Designing a minibinder against ribosomal protein bL21

The target was bL21, a protein of the large ribosomal subunit, from Clostridia: MYAIIMTGGKQYRVSEGDVLRVEKLPVAAGEKVVLDKVLAVGEGADLQVGTPYVNGARVTATVEAQGKGKKIIVFKYKPKKNYRRKQGHRQPYTRLRIEKIEVQ

The starting design was a minibinder of 75 residues: DREFARFMMRQAARKYGISYRQAERFYNVFDRKFGSLIPADMSPEAVLMIFLLYVEQQLKAAAAAKARGEPWHIQ

Backbone model:
């Protein structure tokens, strides 16, 4: 069984047992989260598509870690002063382990 | 839109090693079954993911039917 979930404005295809990085969630490591914004759920040949969400569907995950991605350099250009500024940035993320995908 | 639909058909053809015409056949059934159910404000990325998921499931069902020597049609 697999699902397409929406969290943090992004979509992810997940299956039970998957580990993935998502946009940061305000949930401590070791705690569970329920993701109920499920856009689609599939099992074998059966596919359910949400309108916008599949009613009764939810994904339970454990937060394994809160972290930040690789450092990237972003340029800040300020036309008024006509200069460029380098700024390091690391995108915050939450690492989830998918425990269960349920459809009631 | 038709341009985005063609993009999705190309992505399915590339991802699953099927012809563009086969991807088009999957898209036509997908659109007929789910087109009115998909909210207008759903992101293009989400729509693509749902379509690719649909194609994958159809191909798995087709392969299973072939292994059993049974006819199969797009659902």
């Amino acid at each position: 069984m697999y699902a397409i979930i929406m969290t943090g404005g992004k979509q992810y295809r997940v299956s039970e047992g998957d580990v993935l990085r998502v946009e940061k969630l305000p949930v401590a490591a070791g705690e569970k989260v329920v993701l109920d914004k499920v856009l689609a759920v599939g099992e074998g040949a059966d596919l359910q598509v949400g309108t916008p969400y599949v009613n009764g569907a939810r994904v339970t995950a454990t937060v394994e870690a809160q972290g930040k991605g690789k450092k990237i350099i972003v340029f800040k250009y300020k036309p008024k002063k006509n200069y460029r500024r380098k700024q390091g940035h690391r995108q915050p993320y939450t690492r989830l382990r998918i425990e269960k995908i349920e459809v009631q | 839109d038709r341009e985005f639909a063609r993009f999705m058909m190309r992505q399915a053809a590339r991802k699953y090693g099927i012809s563009y015409r086969q991807a088009e056949r999957f898209y036509n059934v997908f659109d007929r079954k789910f087109g009115s159910l998909i909210p207008a404000d759903m992101s293009p990325e989400a729509v693509l993911m749902i379509f690719l998921l649909y194609v994958e499931q159809q191909l798995k069902a087709a392969a299973a039917a072939k292994a059993r020597g049974e006819p199969w049609h797009i659902q």

The site lay on the target's β-strands and the loops beside them. I4, L47 and V49 offered a hydrophobic surface, accompanied by the more polar Y2, Q11 and R13. One target loop carried G44 and A45, and another G50, T51 and P52.

The binder met this surface mainly with its third helix. Its M49, I50, L53 and Y54 together covered the hydrophobic residues, its A46 rested against target Q11, and its E56 formed a salt bridge with target R13. From the second helix, F34 reached target L47 and V49, while P39, in the loop between these helices, lay against target T51 and P52.

All structures and binding outcomes here were computed, not measured. Each step made one or more replacements in the working design, meaning the best binder found up to that point, and was judged against it.

Step 1. The replacement Q57K, in the third helix, was predicted to bind worse. The glutamine had only grazed target Y2 and the stretch from E43 to A45. Lysine brought a longer, positively charged side chain, but the variant could not be placed reliably on the target, so the cause of the loss was unclear. The starting sequence remained the working design.

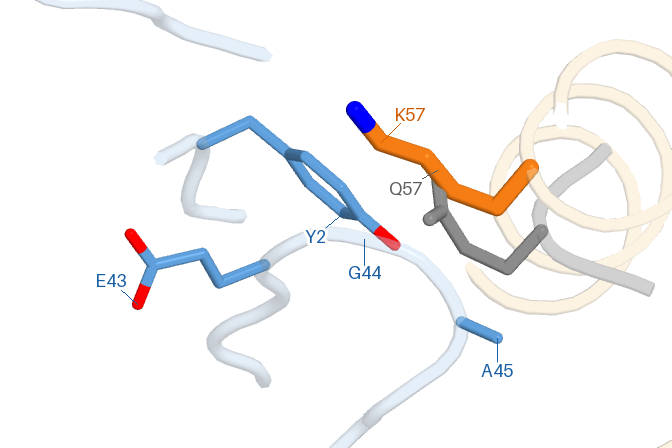
Binder replacement Q57K, with the old side chain in gray, the new one in orange, and target Y2, E43, G44 and A45 in blue. The close-ups each come from a single predicted structure, whose polar contacts are dashed; a bond that most other predictions lack is treated as absent in the text.

Step 2. Made together, M8L in the first helix, A62G in the third and W72Y in the tail ranked far higher. None of these positions held a steady contact with the target before or after. The interface changed elsewhere, as binder Q57 settled against target A45 and gained a hydrogen bond to the backbone of target D46. The replacements may have altered how the binder folded or presented its third helix, but their effects could not be separated. All three entered the working design.

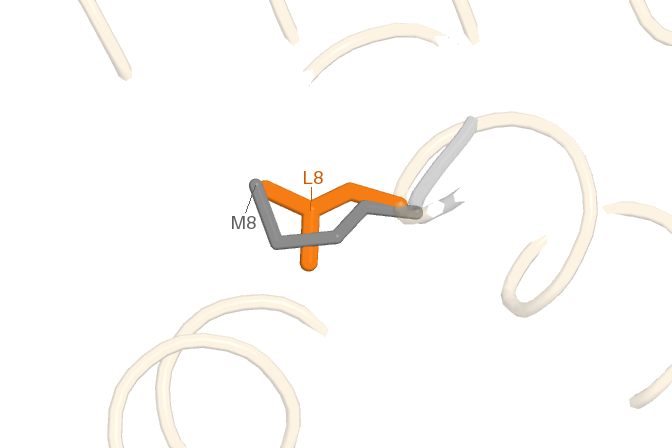
Binder replacement M8L, with no target residue near enough to be drawn.

Step 3. With Q57N, predicted binding was far worse. In the working design, Q57 lay against target G44 and A45 and hydrogen-bonded to the backbone of target G44 and D46. Asparagine has the same amide on a side chain one carbon shorter, so it may have been unable to reach those partners. No dependable pose emerged to check this, and glutamine stayed.

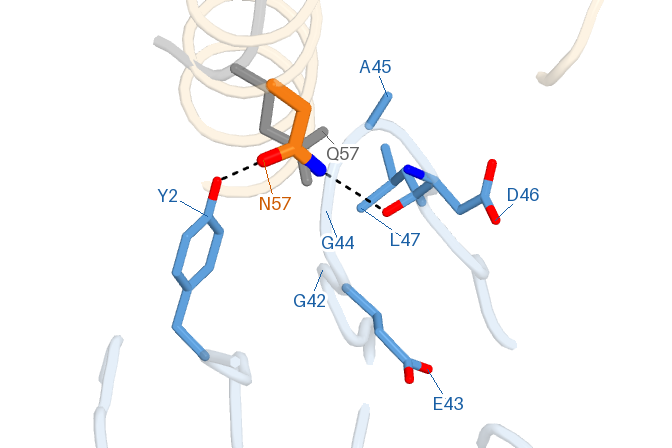
Binder replacement Q57N beside target Y2 and the stretch from G42 to L47.

Step 4. Y54R, also in the third helix, ranked far lower and was dropped. The tyrosine had rested on target L47, a natural pairing of an aromatic ring with a hydrophobic side chain. The arginine variant's position on the target was uncertain. A plausible reading was that a flexible, charged group made a poor cover for that leucine.

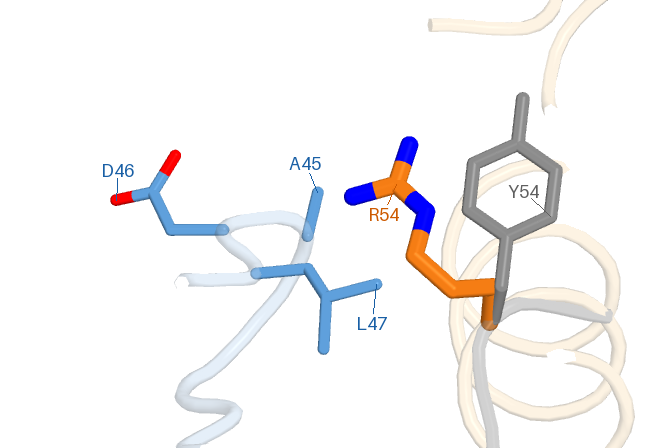
Binder replacement Y54R, laid onto the earlier design's pose, with target A45, D46 and L47.

Step 5. The pair I38V and E56P was predicted to bind far worse. Binder I38, in the loop after the second helix, had brushed target V49, and E56 had made the salt bridge to target R13. Proline removes that charge and, lacking a backbone NH, tends to disrupt a helix. It was the likelier culprit, although neither replacement was tried alone and the variant had no trustworthy pose. Neither was kept.

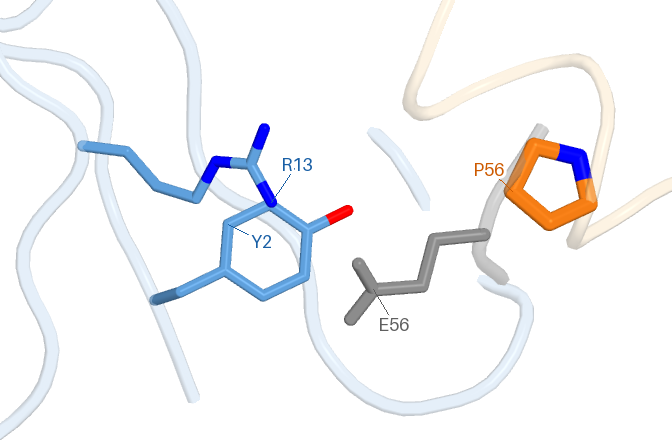
Binder replacement E56P with target Y2 and R13.

Step 6. Combining F30Y and F34I in the second helix with Q57R gave a design that ranked far lower. F30 had lightly touched target L47, F34 had covered target L47 and V49, and Q57 had hydrogen-bonded to the target backbone. The new complex was too uncertain to read. Losing the ring at 34 could have hurt, as could a long, positive side chain at 57, echoing the lysine of step 1. The working design was unchanged.

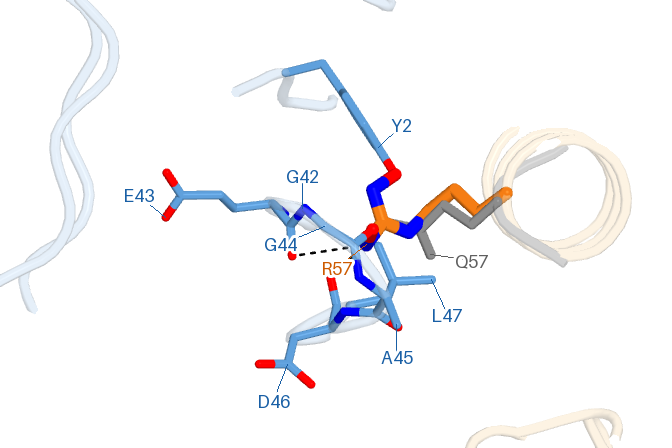
Binder replacement Q57R near target Y2 and residues G42 to L47.

Step 7. M42Q, in the loop before the third helix, was predicted to bind better. The methionine had skimmed target L39, G50 and P52, and the glutamine made similarly faint contact with L39 and P52. Nearby, binder I38 closed onto target V49 and binder S43 gained a hydrogen bond to target Q11, while binder I50 lost its contact with V49. The benefit may have come from the loop settling differently around a more polar residue. Q42 was carried forward.

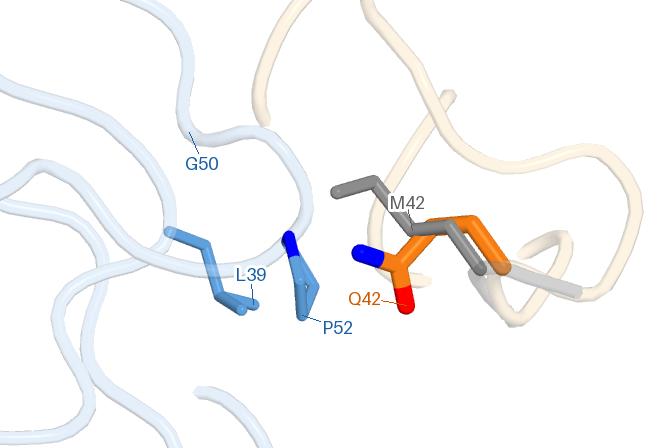
Binder replacement M42Q with target L39, G50 and P52.

Step 8. E45N and Q57L, both in the third helix, together ranked higher. Where binder E45 had hardly reached target Q11, N45 formed a hydrogen bond to it, and the bond from binder S43 disappeared. L57 gave up the glutamine's backbone hydrogen bonds and nestled against target Y2, G42 and L47, extending the helix's hydrophobic face. Binder Q58 now bonded to the backbone of target A45, and binder K60 to target Y2. The design thus seemed to gain nonpolar contact while neighbours took over the polar work. Either replacement could have driven the gain, and both joined the working design.

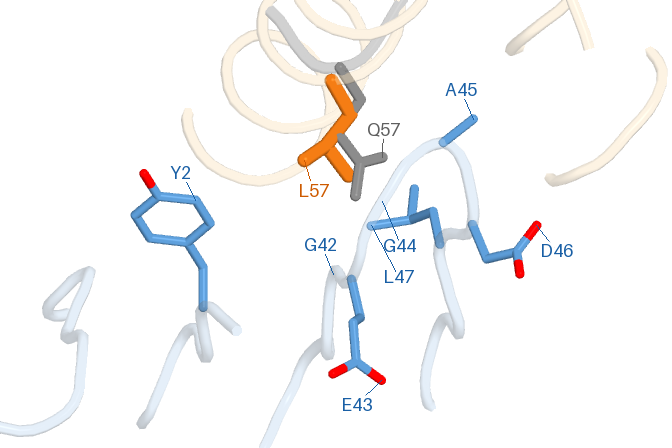
Binder replacement Q57L among target Y2 and residues G42 to L47.

Step 9. Q22R, in the second helix, left the ranking about the same. Neither glutamine nor arginine made a lasting contact with the target, which probably explained why the added charge mattered so little. The working design kept Q22.

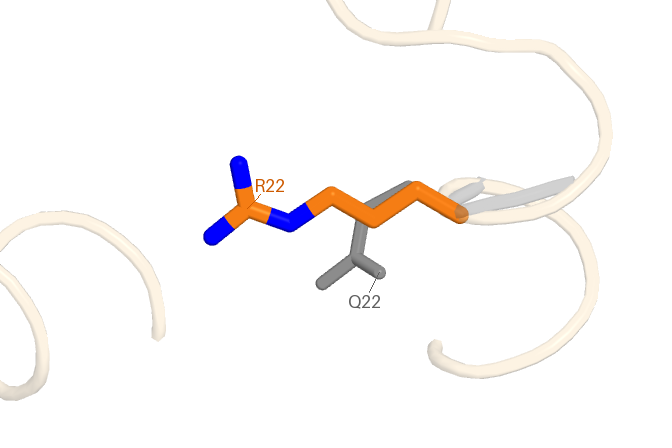
Binder replacement Q22R, with no target residue within drawing range.

Step 10. A variant carrying I50W, L57T and Y72I was predicted to bind far worse. Binder I50 had sat on target I4 and A40, L57 had met target Y2, G42 and L47, and Y72 in the tail had just reached target A45. No reliable arrangement was found for the variant. Tryptophan may have been too bulky at 50, and threonine too short and polar at 57, but the blame could not be divided. All three were discarded.

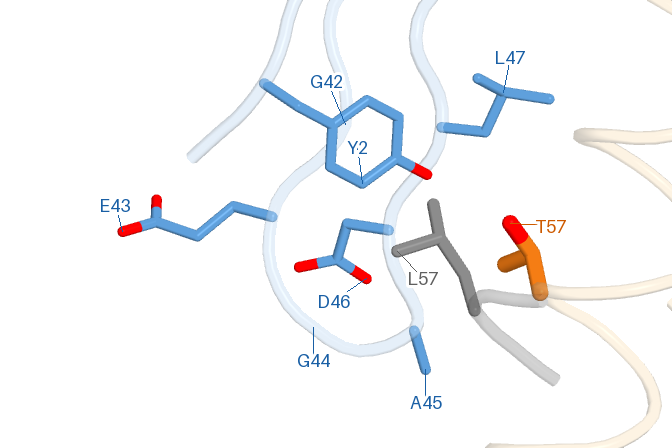
Binder replacement L57T with target Y2 and the segment from G42 to L47.

Step 11. Predicted binding was essentially unchanged by A46S, near the start of the third helix. Alanine had rested against target Q11, and serine's hydroxyl formed a hydrogen bond with it. A new hydrogen bond need not be a net gain, because both partners must give up bonds to water, and that trade may have come out even here. Alanine was retained.

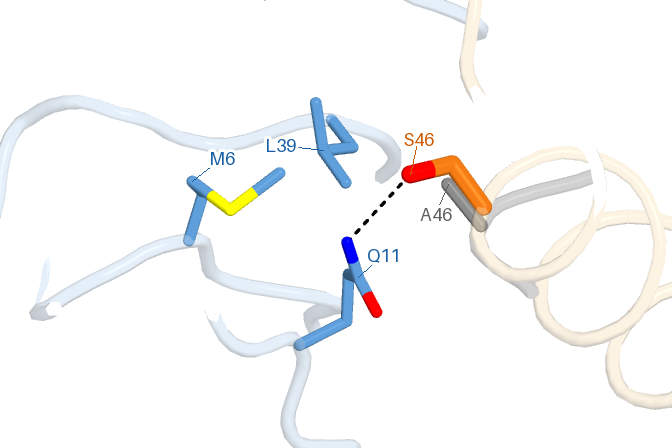
Binder replacement A46S with target M6, Q11 and L39.

Step 12. L37N, P39I and L53V together ranked far lower and were not kept. At the end of the second helix, N37 still touched target T51 as the leucine had. In the following loop, I39 lost the proline's hold on target T51 and P52. V53 kept target Y2 and I4 but exchanged L47 for R13. The binder's loop appeared to rearrange, with D41 meeting target P52 and Q42 bonding to the backbone of target G50 and P52. Those additions apparently could not make up for the lost nonpolar contacts.

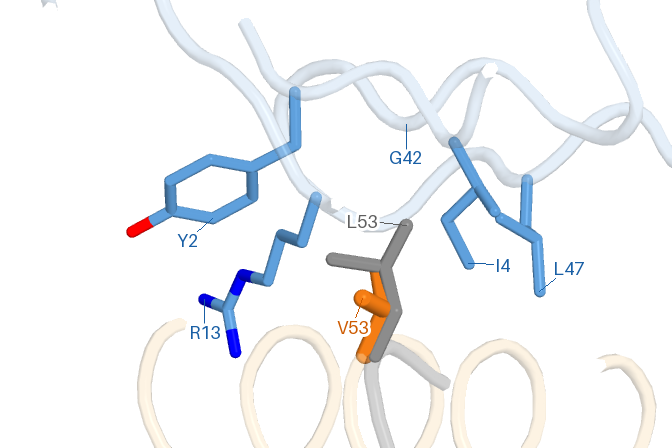
Binder replacement L53V with target Y2, I4, R13, G42 and L47.

Step 13. L57V was predicted to bind worse. Leucine had reached target Y2, G42 and L47, whereas valine lay only against target A45, and binder Q58 lost its hydrogen bond to the A45 backbone. Valine is shorter and branches right beside the main chain, which also suits a helix less well. Being hydrophobic seemed insufficient at this position without the reach, and L57 stayed.

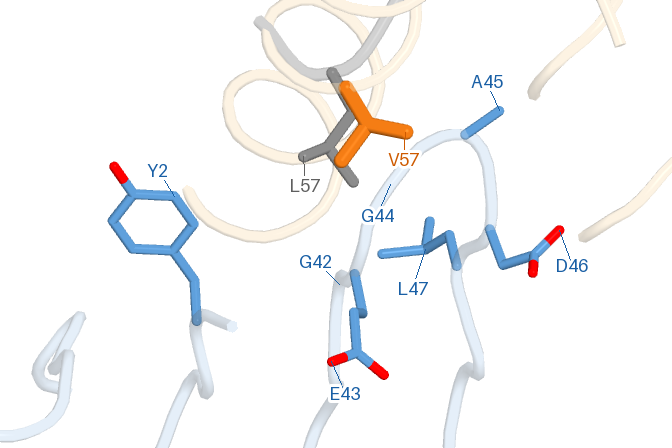
Binder replacement L57V beside target Y2 and residues G42 to L47.

Step 14. With F34L, Q58F and A61R, the design ranked far lower. L34 still met target L47 and V49, and R61 touched target A45 as the alanine had. F58 also lay against A45, but its side chain could not make the glutamine's hydrogen bond to the backbone. That bond was the clearest loss, though a smaller side chain at 34 or added bulk at 58 and 61 could also have counted. The contacts only partly explained so large a drop, and the set was rejected.

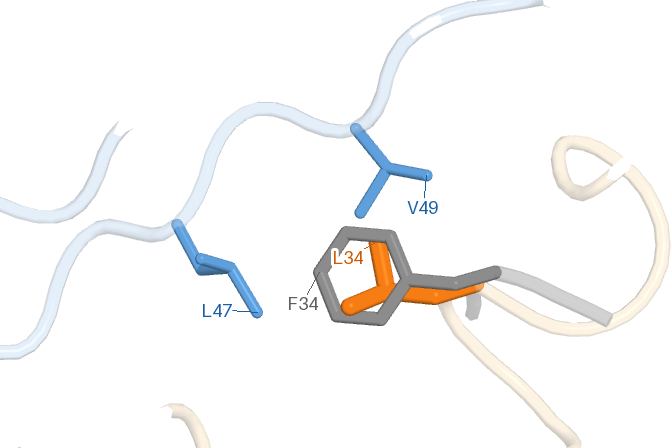
Binder replacement F34L with target L47 and V49.

Step 15. P39M paired with I50W was predicted to bind far worse. M39 had no steady partner where proline had met target T51 and P52. W50 stayed on target I4 and hydrogen-bonded to target Q11, but no longer touched target A40. Binder N45 and A46 both lost Q11, and binder L37 lost T51, although L57 picked up target A45. Such widespread changes suggested that the binder had shifted, through the large ring, the loss of the rigid proline, or both. The working design kept P39 and I50.

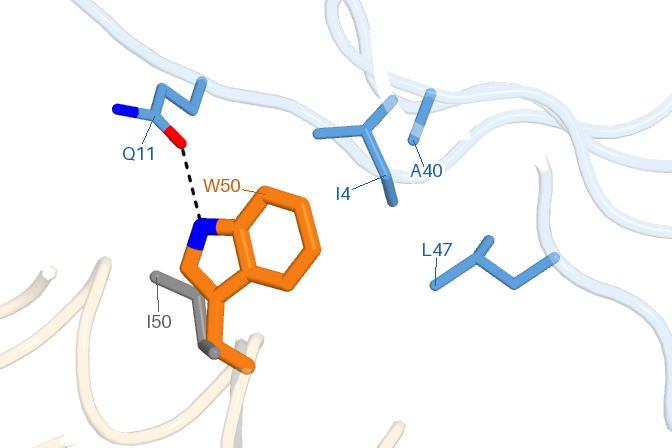
Binder replacement I50W, with the old binder laid onto the new pose, near target I4, Q11, A40 and L47.

Step 16. Y16F, in the first helix, ranked about level with the working design. Tyrosine had made glancing contact with target R13, and phenylalanine, the same ring without the hydroxyl, had no steady contact. That marginal interaction seemed to contribute little, and the replacement was not adopted.

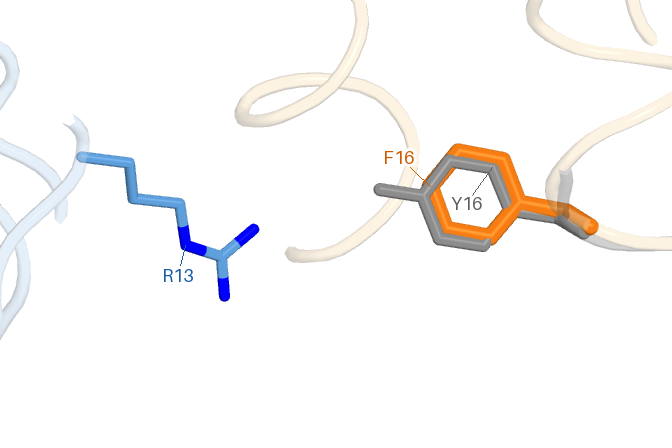
Binder replacement Y16F with target R13.

Step 17. The L57Y variant was predicted to bind far worse. Tyrosine kept contact with target Y2 but met target G44 in place of G42 and L47. The hydrogen bonds from binder Q58 to target A45 and from binder K60 to target Y2 both vanished. The long, rigid ring probably did not fit where leucine had, and disturbed its neighbours as a result. Leucine remained.

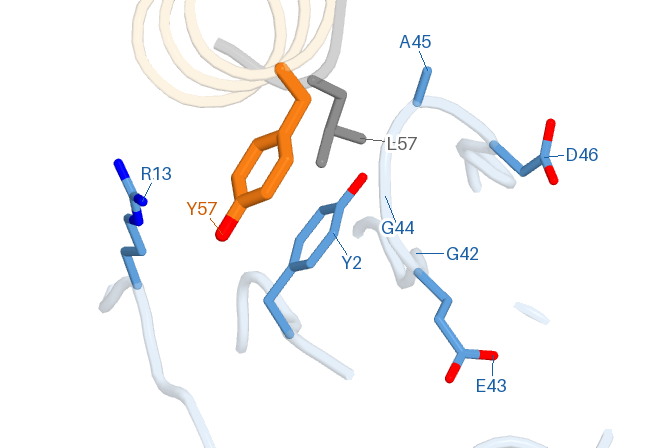
Binder replacement L57Y with target Y2, R13 and residues G42 to D46.

Step 18. L37K made no appreciable difference to the ranking. Lysine lay against target T51 just as leucine had. At this edge of the interface, its carbon chain could presumably supply the contact while its charged tip stayed in water. The working design kept L37.

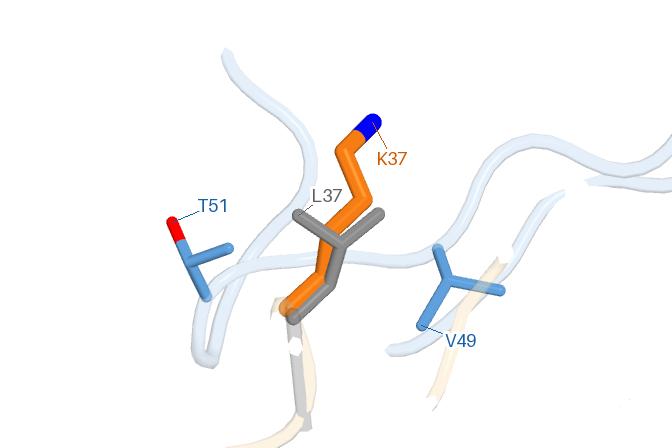
Binder replacement L37K with target V49 and T51.

Step 19. Tried alone, L53V ranked lower. As in step 12, valine held target Y2 and I4 but touched R13 in place of L47, and a new hydrogen bond from binder E56 to target Y2 did not compensate. Leucine's extra length seemed useful for spanning the hydrophobic surface, and L53 stayed. The drop was smaller than in step 12, suggesting that L37N, P39I or both had added to that loss.

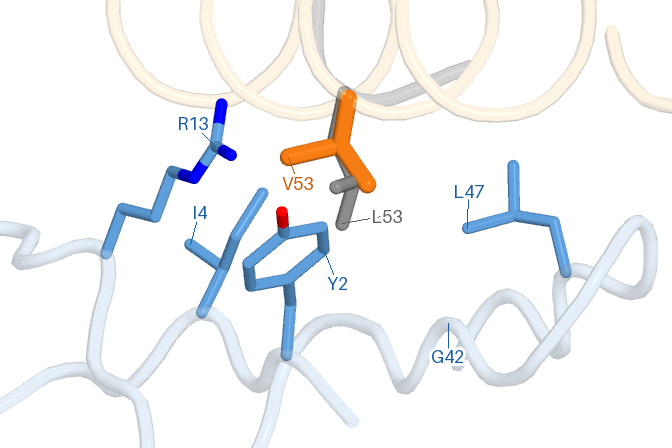
Binder replacement L53V beside target Y2, I4, R13, G42 and L47.

The best design overall was the one made in step 8, carrying M8L, M42Q, E45N, Q57L, A62G and W72Y. It was predicted to bind far better than the starting design, and its interface was modelled with confidence.

Its sequence was: DREFARFLMRQAARKYGISYRQAERFYNVFDRKFGSLIPADQSPNAVLMIFLLYVELQLKAGAAAKARGEPYHIQ

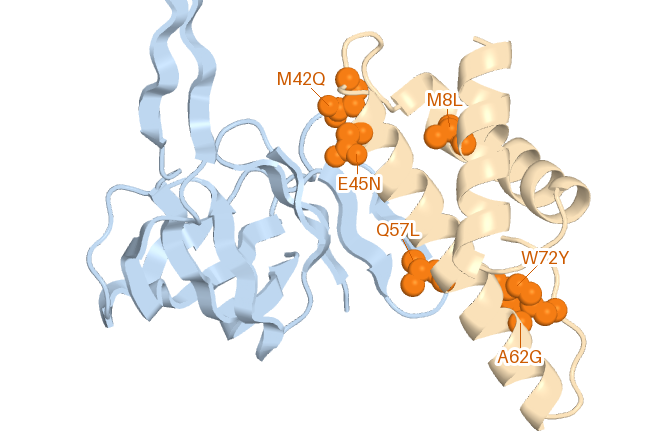
The whole final complex, with the target in pale blue, the binder in pale orange and the side chains that differ from the start as orange spheres.

Against this target, the predictions favored a helix with a closely fitted hydrophobic face. Binder M49, I50, L53, Y54 and L57 covered the surface around target Y2, I4, A40 and L47, supported by F34 and I38 at target V49. The clearest preferences were for leucine at 53 and 57. Valine lost contact with target L47 and ranked lower at both positions, and tyrosine at 57 ranked far lower. Glutamine at 57 offered another route, through the target's backbone, which neither asparagine nor lysine matched. Tyrosine was strongly preferred to arginine at 54. Keeping F34, I50 and the loop's P39 also looked favorable, though these were changed only alongside other residues.

Around that face, the favored design placed polar side chains within reach of specific partners: N45 with target Q11, E56 with target R13, Q58 with the backbone of target A45, and K60 with target Y2, despite the like charge of R13 nearby. Binder position 46 accepted either alanine or serine, and positions 16, 22 and 37 tolerated the single replacements tried. Residues without steady target contact still deserved attention, since the combined change at 8, 62 and 72 brought a large predicted gain.

The predictions argued against shortening the central leucines or putting positive charge at 54 or 57. On the weaker evidence of combined replacements, they also argued against tryptophan at 50 and proline at 56. An extra hydrogen bond was no guarantee of a higher rank, especially when the hydrophobic fit suffered.